The target was a response regulator receiver from Sphingobacteriaceae.

Target sequence: MSSYKYKNVLLVDDNHIDNAINEKVISSTFFAEKVYIQQSCEDAIKFLKQLSANPEQLPQVIFVDIKMPVKTGFDFLVEFQQLPFYHKNEVKIVMLSSSLDPTDHKKIDEFNNVSDFYGKPLTADTLKGI

Starting minibinder sequence: HMSPRERAIFEQRKAYVATMHEMMREAAERLRAVRPVRREFIRVAREFLRTADPRLFRRLQRLFEEYLRIVQ

This is the structural model for those sequences.
């Protein structure tokens, strides 16, 4: 396997176990050449603002955990929509949940910019659909 | 007999266990310190897969954290 489906992806999740596992699955399936990890909504938004100077490094897929301290994955969606420099139509935002709670499904439907919703952890089968 | 929600949680946890074990197996080829952690992980994982006991899954998570401390 010598080619990657995506060049850059971002994991937004405060849980270091989940980040280690999801990064491993992403790399072992050649899903992305580069995996960025940010452990909070605030850090993720700051990171994306800093990357705007280098558009070729911007993530093509963003995996966002719903439950994070201080600001949730839903807070990330709101703040991401307000970034003026990013081609939002070309970014796939994938929400991740440990619970698959039906209320999370309903709340996700209130956002236009979410491509998919899956349970953690990522698997090879999950990534095939992205 | 598990509910559909309990079954879904168990399937998520099985996926965690499989990837955790593969990471430890690969690392144990290079790092002898991982080998006893991996052996205990396998022992606990067998019981978890048989019982679905959430306390055993928490033990597996702690063993994986120990592995991460070794390889970082």
């Amino acid at each position: 396997m010598s080619s990657y489906k995506y060049k850059n992806v971002l994991l937004v999740d405060d849980n270091h176990i989940d980040n280690a596992i999801n990064e491993k699955v992403i790399s072992s399936t050649f899903f992305a050449e580069k995996v960025y990890i940010q452990q909070s909504c605030e850090d993720a938004i700051k990171f994306l603002k800093q990357l705007s100077a280098n558009p070729e490094q911007l993530p093509q897929v963003i995996f966002v955990d719903i439950k994070m301290p201080v600001k949730t994955g839903f807070d990330f969606l709101v703040e991401f929509q307000q970034l003026p420099f990013y081609h939002k139509n070309e970014v796939k935002i994938v929400m991740l949940s440990s619970s698959l709670d039906p209320t999370d499904h309903k709340k996700i439907d209130e956002f236009n910019n979410v491509s998919d919703f899956y349970g953690k952890p990522l698997t090879a089968d999950t990534l095939k659909g992205i | 007999h598990m509910s559909p929600r309990e079954r879904a949680i168990f399937e998520q946890r099985k996926a965690y266990v499989a990837t955790m074990h593969e990471m430890m197996r690969e690392a144990a080829e290079r790092l002898r310190a991982v080998r006893p952690v991996r052996r205990e992980f396998i022992r606990v994982a067998r019981e978890f897969l048989r019982t679905a006991d959430p306390r055993l899954f928490r033990r597996l998570q702690r063993l994986f954290e120990e592995y991460l401390r070794i390889v970082q």

All structures and effects on binding were computed, and none was tested experimentally.

## Mutant 1

Swapping binder glutamine 12 to arginine was predicted to enhance affinity compared with the starting design. In helix 1, Gln12 had hydrogen-bonded to the backbone of target Ser97 and Lys120. Arg12 bonded to the backbone of Ser98 and Lys120 and also lay against Ser98 and Gly119, while binder Thr19 gained contact with target Lys24. Arginine's reach and multiple hydrogen-bond donors probably suited this exposed backbone. The mutant became the parent sequence, the design on which further swaps were made.

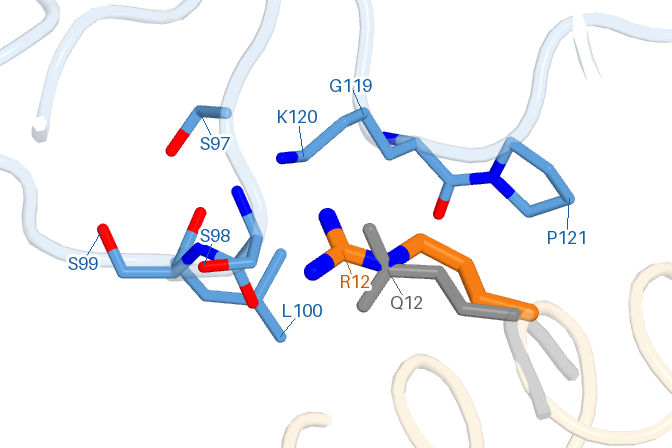
Binder glutamine 12 (gray) to arginine (orange), with target residues in blue, including Ser97, Ser98, Gly119 and Lys120. Here and below, any dashes link polar atoms that lie close in one sampled model; some don't hold up in repeat predictions, and the text doesn't count them.

## Mutant 2

Versus the parent sequence, a mutant combining arginine 12 to histidine with phenylalanine 64 to isoleucine was predicted to bind far worse. Binder Arg12 had engaged the target backbone, and Phe64, in helix 3, had covered target Ile17 and Ile21. The mutant could not be placed reliably on the target. Either smaller side chain may have fallen short of its partners, but their effects could not be separated, and both were discarded.

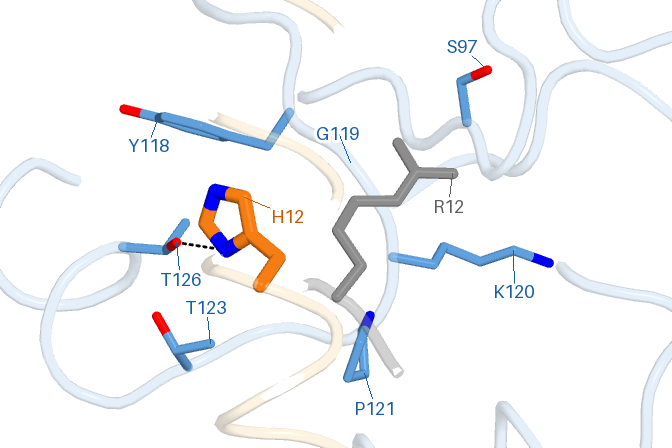
Binder arginine 12 to histidine, near target Ser97, Gly119 and Lys120.

## Mutant 3

Next to the parent sequence, the variant with alanine 8 to isoleucine and glutamine 61 to glutamate was expected to bind better. In helix 1, Ala8 had only grazed target Leu100, whereas Ile8 packed against it, as binder Ile9 now did. In helix 3, Glu61 made fuller contact with target Ile17 than Gln61 had. Binder Arg12 shifted from target Ser98 and Lys120 to bond with the Ser97 backbone. Better burial of hydrophobic surface plausibly explained the gain, although neither swap was tested alone. Both were carried into the new parent sequence.

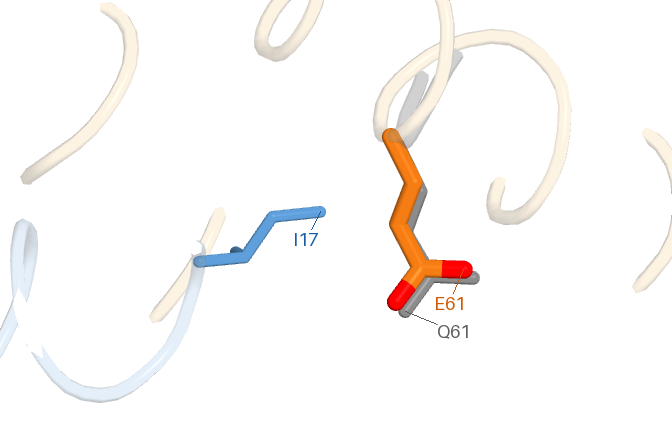
Binder glutamine 61 to glutamate, beside target Ile17.

## Mutant 4

Predicted binding after swapping arginine 12 to valine was greatly reduced. Binder Arg12 had bonded to the backbone of target Ser97 and rested on Gly119, and no dependable binding geometry emerged with valine. Its short, nonpolar side chain could not supply that hydrogen bond, a likely cause of the decline. Arg12 was retained.

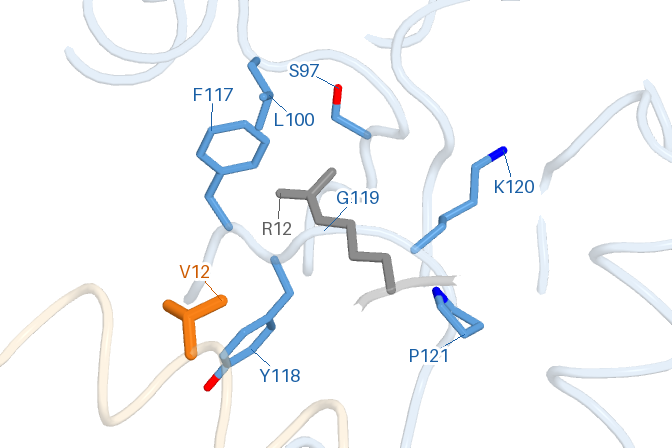
Binder arginine 12 to valine, overlaid on the earlier design's pose near target Ser97, Gly119 and Lys120.

## Mutant 5

Applied to the parent sequence, arginine 12 to glutamate strongly disfavored modeled binding. Glu12 lost the bond to target Ser97 and merely brushed Ser98, Lys120 and Pro121. Binder Arg5 also lost contact with target Leu100, as did binder Thr19 and Glu22 with target Lys24. A carboxylate cannot donate hydrogen bonds to backbone carbonyls, which suggested that this site needed a donor as well as polarity. The swap was dropped.

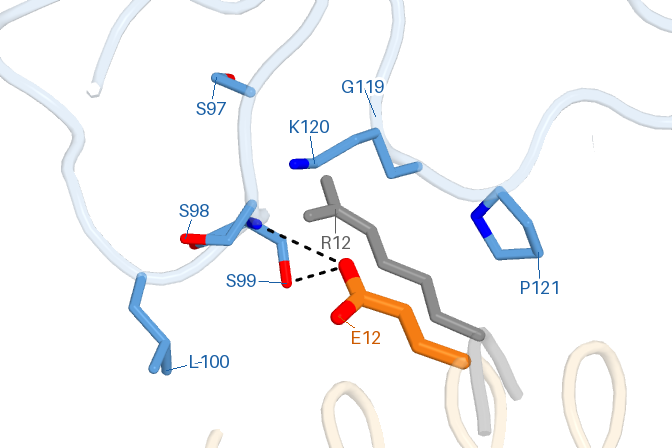
Binder arginine 12 to glutamate, with target Ser97, Ser98, Lys120 and Pro121.

## Mutant 6

Compared with the parent sequence, methionine 20 to glutamine was predicted to reduce affinity sharply. Met20, in binder helix 1, had packed against target Ile21, whereas the mutant's position on the target was too uncertain to assign contacts. Glutamine is similar in size, so placing a polar amide against a hydrophobic side chain was the probable cost. Met20 was kept.

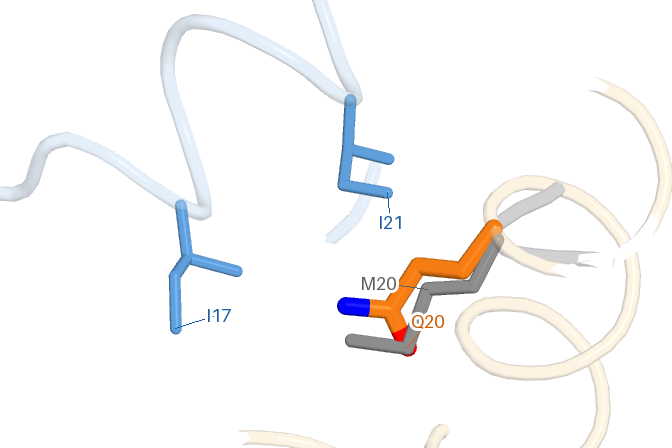
Binder methionine 20 to glutamine, overlaid on the earlier design's pose beside target Ile17 and Ile21.

## Mutant 7

Versus the parent sequence, the methionine 23 to phenylalanine mutant was computed to bind far worse. In helix 1, Met23 had touched target Ala20 and Lys24, while Phe23 met Ile21 and Lys24. Binder Thr19 and Glu22 lost target Lys24, and binder Phe64 lost target Ala20. The rigid ring may have disturbed a fit that flexible methionine allowed, and it was not adopted.

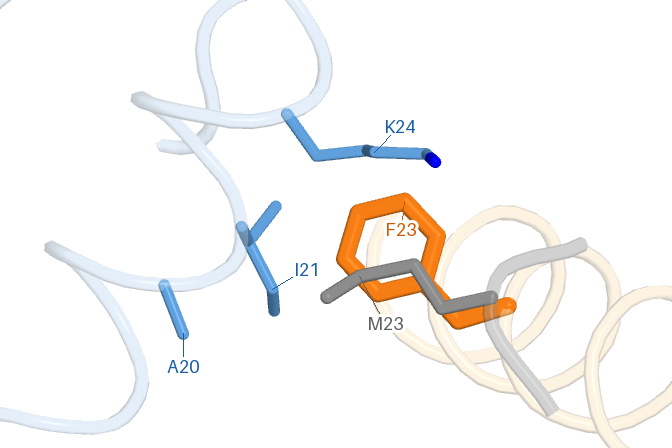
Binder methionine 23 to phenylalanine, with target Ala20, Ile21 and Lys24.

## Mutant 8

Next to the parent sequence, the methionine 20 to phenylalanine variant was predicted to bind worse. Phe20 kept methionine's contact with target Ile21 and added Ile17, but binder Tyr16 no longer touched Ile21. The ring was suitably hydrophobic yet possibly crowded its neighbor one helical turn away. The parent sequence was unchanged.

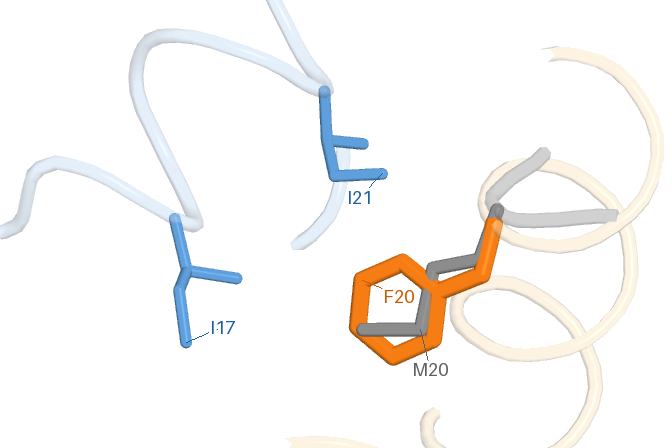
Binder methionine 20 to phenylalanine, beside target Ile17 and Ile21.

## Mutant 9

Modeled binding after swapping threonine 19 to leucine was reduced. In helix 1, Thr19 had contacted target Ile21 and Lys24, whereas Leu19 reached Ile21, Val25 and Pro121. Binder Met23 moved from target Ala20 to Ile21, binder Phe64 also left Ala20, and binder Glu22 lost target Lys24. The added bulk apparently gained local contact at the expense of surrounding packing. Thr19 stayed.

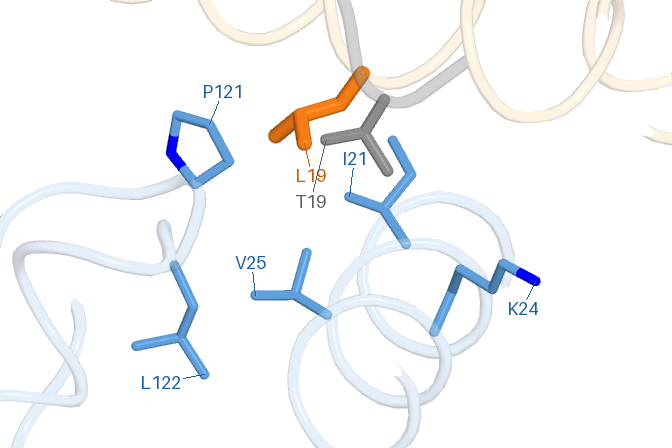
Binder threonine 19 to leucine, among target Ile21, Lys24, Val25 and Pro121.

## Mutant 10

Applied to the parent sequence, leucine 68 to isoleucine was roughly neutral for predicted binding. In helix 3, Leu68 had rested on target Ala20, while Ile68 only skimmed His16 and Ala20. Loosening this contact had little effect, suggesting a minor role for it. Leu68 was retained.

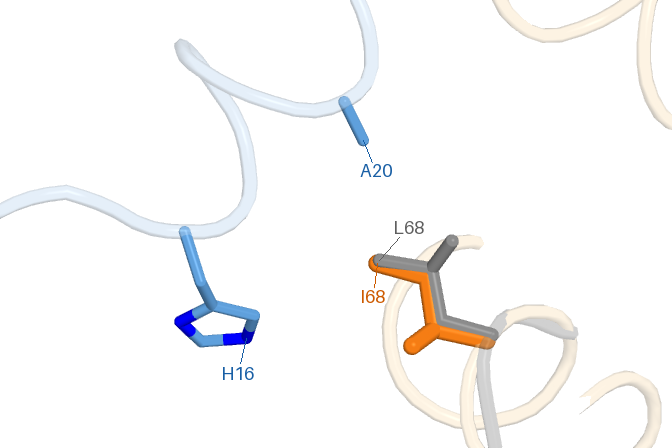
Binder leucine 68 to isoleucine, near target His16 and Ala20.

## Mutant 11

Together, isoleucine 8 to valine and tyrosine 16 to lysine were predicted to reduce affinity compared with the parent sequence. The shorter Val8 scarcely reached target Leu100. Tyr16, in binder helix 1, had hydrogen-bonded to target Asp18 and nestled against Asp18, Ile21, Lys120 and Pro121. Lys16 formed a salt bridge with Asp18 and kept Ile21 and Pro121 but lost Lys120, while binder Phe64 lost target Ile21. The charge pair seemingly failed to offset the thinner packing, though neither swap could be singled out. Neither was kept.

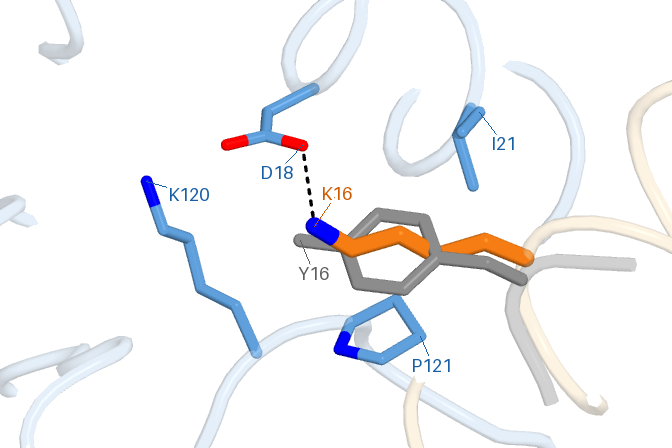
Binder tyrosine 16 to lysine, with target Asp18, Ile21, Lys120 and Pro121.

## Mutant 12

Versus the parent sequence, the threonine 19 to valine mutant was expected to bind about equally well. Val19 preserved the contacts with target Ile21 and Lys24 and added Val25. Binder Glu65 gained target His16, while binder Glu22 lost target Lys24. Valine closely resembles threonine in shape, so size probably mattered more here than the hydroxyl group. The swap was not carried forward.

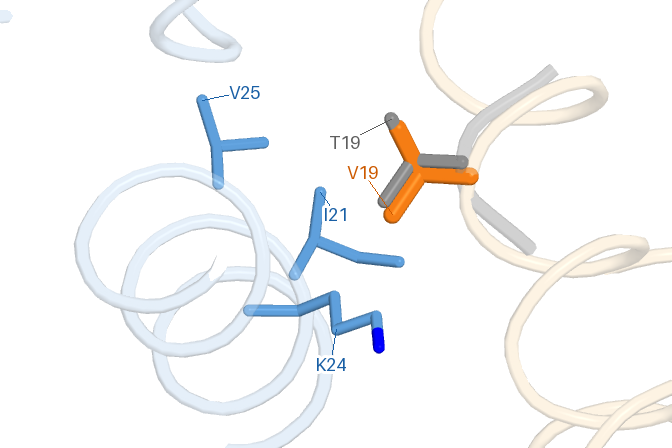
Binder threonine 19 to valine, beside target Ile21, Lys24 and Val25.

## Mutant 13

Next to the parent sequence, the variant with arginine 5 to threonine and threonine 19 to tyrosine was computed to bind far worse. Early in helix 1, Thr5 maintained arginine's contact with target Leu100. Tyr19, like leucine before it, exchanged target Lys24 for Val25 and Pro121 while keeping Ile21. Binder Met23 gained target Ile21, and binder Glue22 lost target Lys24. Crowding at position 19 was plausible, but a cost from removing Arg5 could not be excluded. Both swaps were discarded.

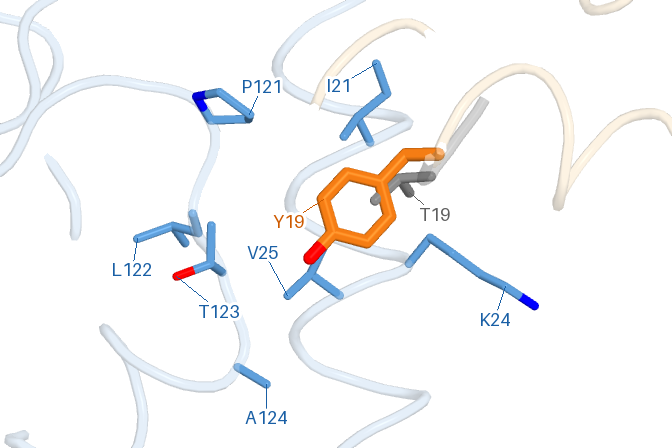
Binder threonine 19 to tyrosine, among target Ile21, Lys24, Val25 and Pro121.

## Mutant 14

Predicted binding after swapping methionine 23 to glutamine was much weaker. Gln23 stayed against target Lys24 and hydrogen-bonded to the Ile21 backbone but gave up Ala20. Binder Arg5 and Ile9 lost target Leu100, and binder Thr19 lost target Lys24. The new bond probably did not repay the loss of nonpolar packing along helix 1. Met23 remained.

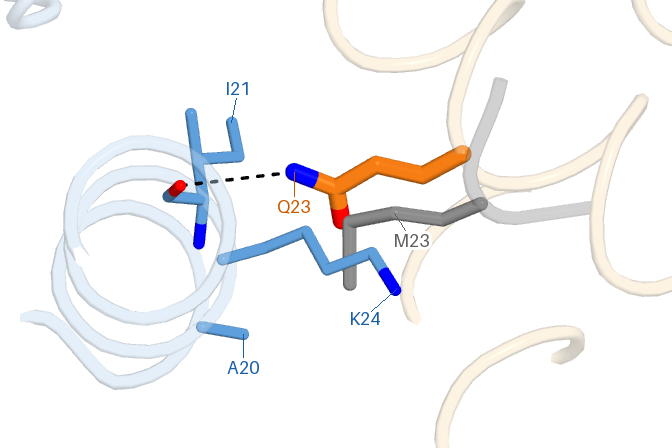
Binder methionine 23 to glutamine, with target Ala20, Ile21 and Lys24.

## Mutant 15

Applied to the parent sequence, tyrosine 16 to histidine with leucine 68 to methionine strongly disfavored modeled binding. Binder His16 kept tyrosine's hydrogen bond to target Asp18 and its contacts with Ile21, Lys120 and Pro121, losing only the packing against Asp18. Binder Met68 touched the target's His16 as well as Ala20, and binder Glu22 lost target Lys24. These modest changes did not explain so large a decline or identify the swap responsible. Neither was adopted.

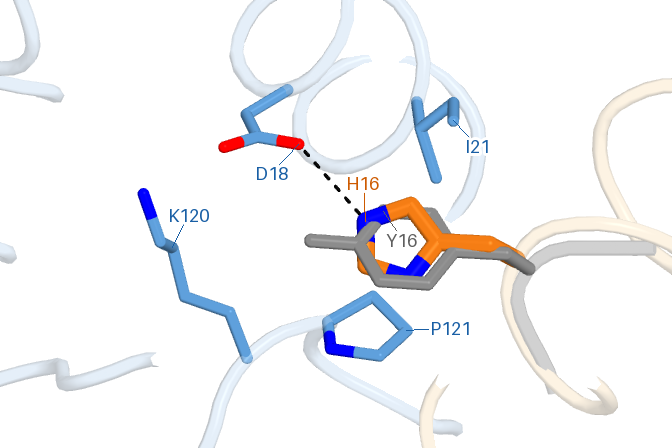
Binder tyrosine 16 to histidine, with target Asp18, Ile21, Lys120 and Pro121.

## Mutant 16

Compared with the parent sequence, alanine 15 to arginine with phenylalanine 64 to glutamate was predicted to reduce affinity greatly. In helix 1, Ala15 had sat against target Pro121, while binder Phe64 had spanned target Ile17, Ala20 and Ile21. No trustworthy arrangement of the mutant complex was obtained. Both swaps put charge into nonpolar contacts, and either could have been disruptive. Both were dropped.

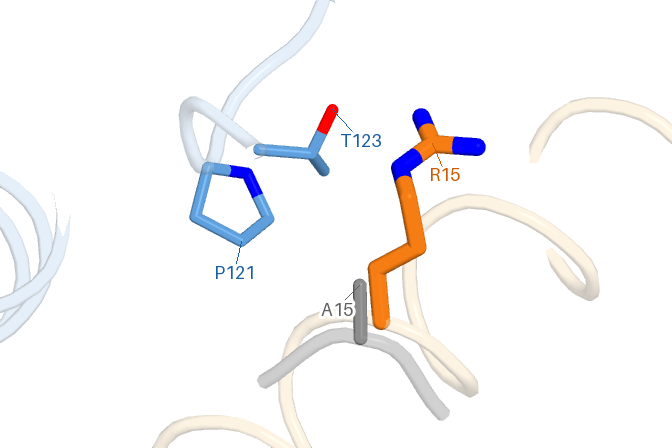
Binder alanine 15 to arginine, near target Pro121 and Thr123.

## Final design and target preferences

Mutant 3 was the best design overall and was predicted to bind far better than the start. It carried alanine 8 to isoleucine, glutamine 12 to arginine and glutamine 61 to glutamate.

Final sequence: HMSPRERIIFERRKAYVATMHEMMREAAERLRAVRPVRREFIRVAREFLRTADPRLFRRLERLFEEYLRIVQ

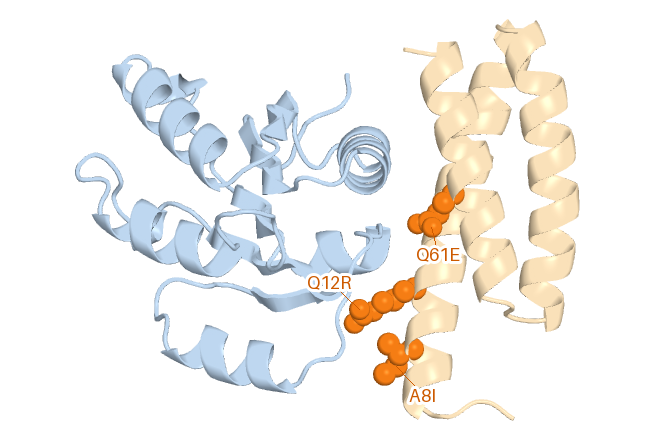
The final complex, with the target in pale blue, the binder in pale orange and side chains that differ from the start as orange spheres.

The predictions favored hydrophobic cover over target Ile17, Ala20 and Ile21, supplied by flexible methionines at binder positions 20 and 23 together with Phe64. They also favored a long hydrogen-bond donor, arginine, at position 12, reaching the target backbone around Ser97. Position 19 suited a small branched residue, threonine or valine, and position 68 tolerated leucine or isoleucine.

Binder Tyr16 linked target Asp18 with Ile21, Lys120 and Pro121. Binder Ile8 covered target Leu100, the small Ala15 fitted against target Pro121, and Glu61 met target Ile17. These binder positions, like 64, were changed only in paired swaps, so their individual requirements were less certain. The salt bridge from binder Glu26 to target Lys24 was present in the starting and final designs but was never probed.

The predictions disfavored valine or glutamate at position 12, polar amides or aromatic rings at 20 and 23, and bulky side chains at 19. An added contact or hydrogen bond often failed to improve predicted binding when packing elsewhere was lost.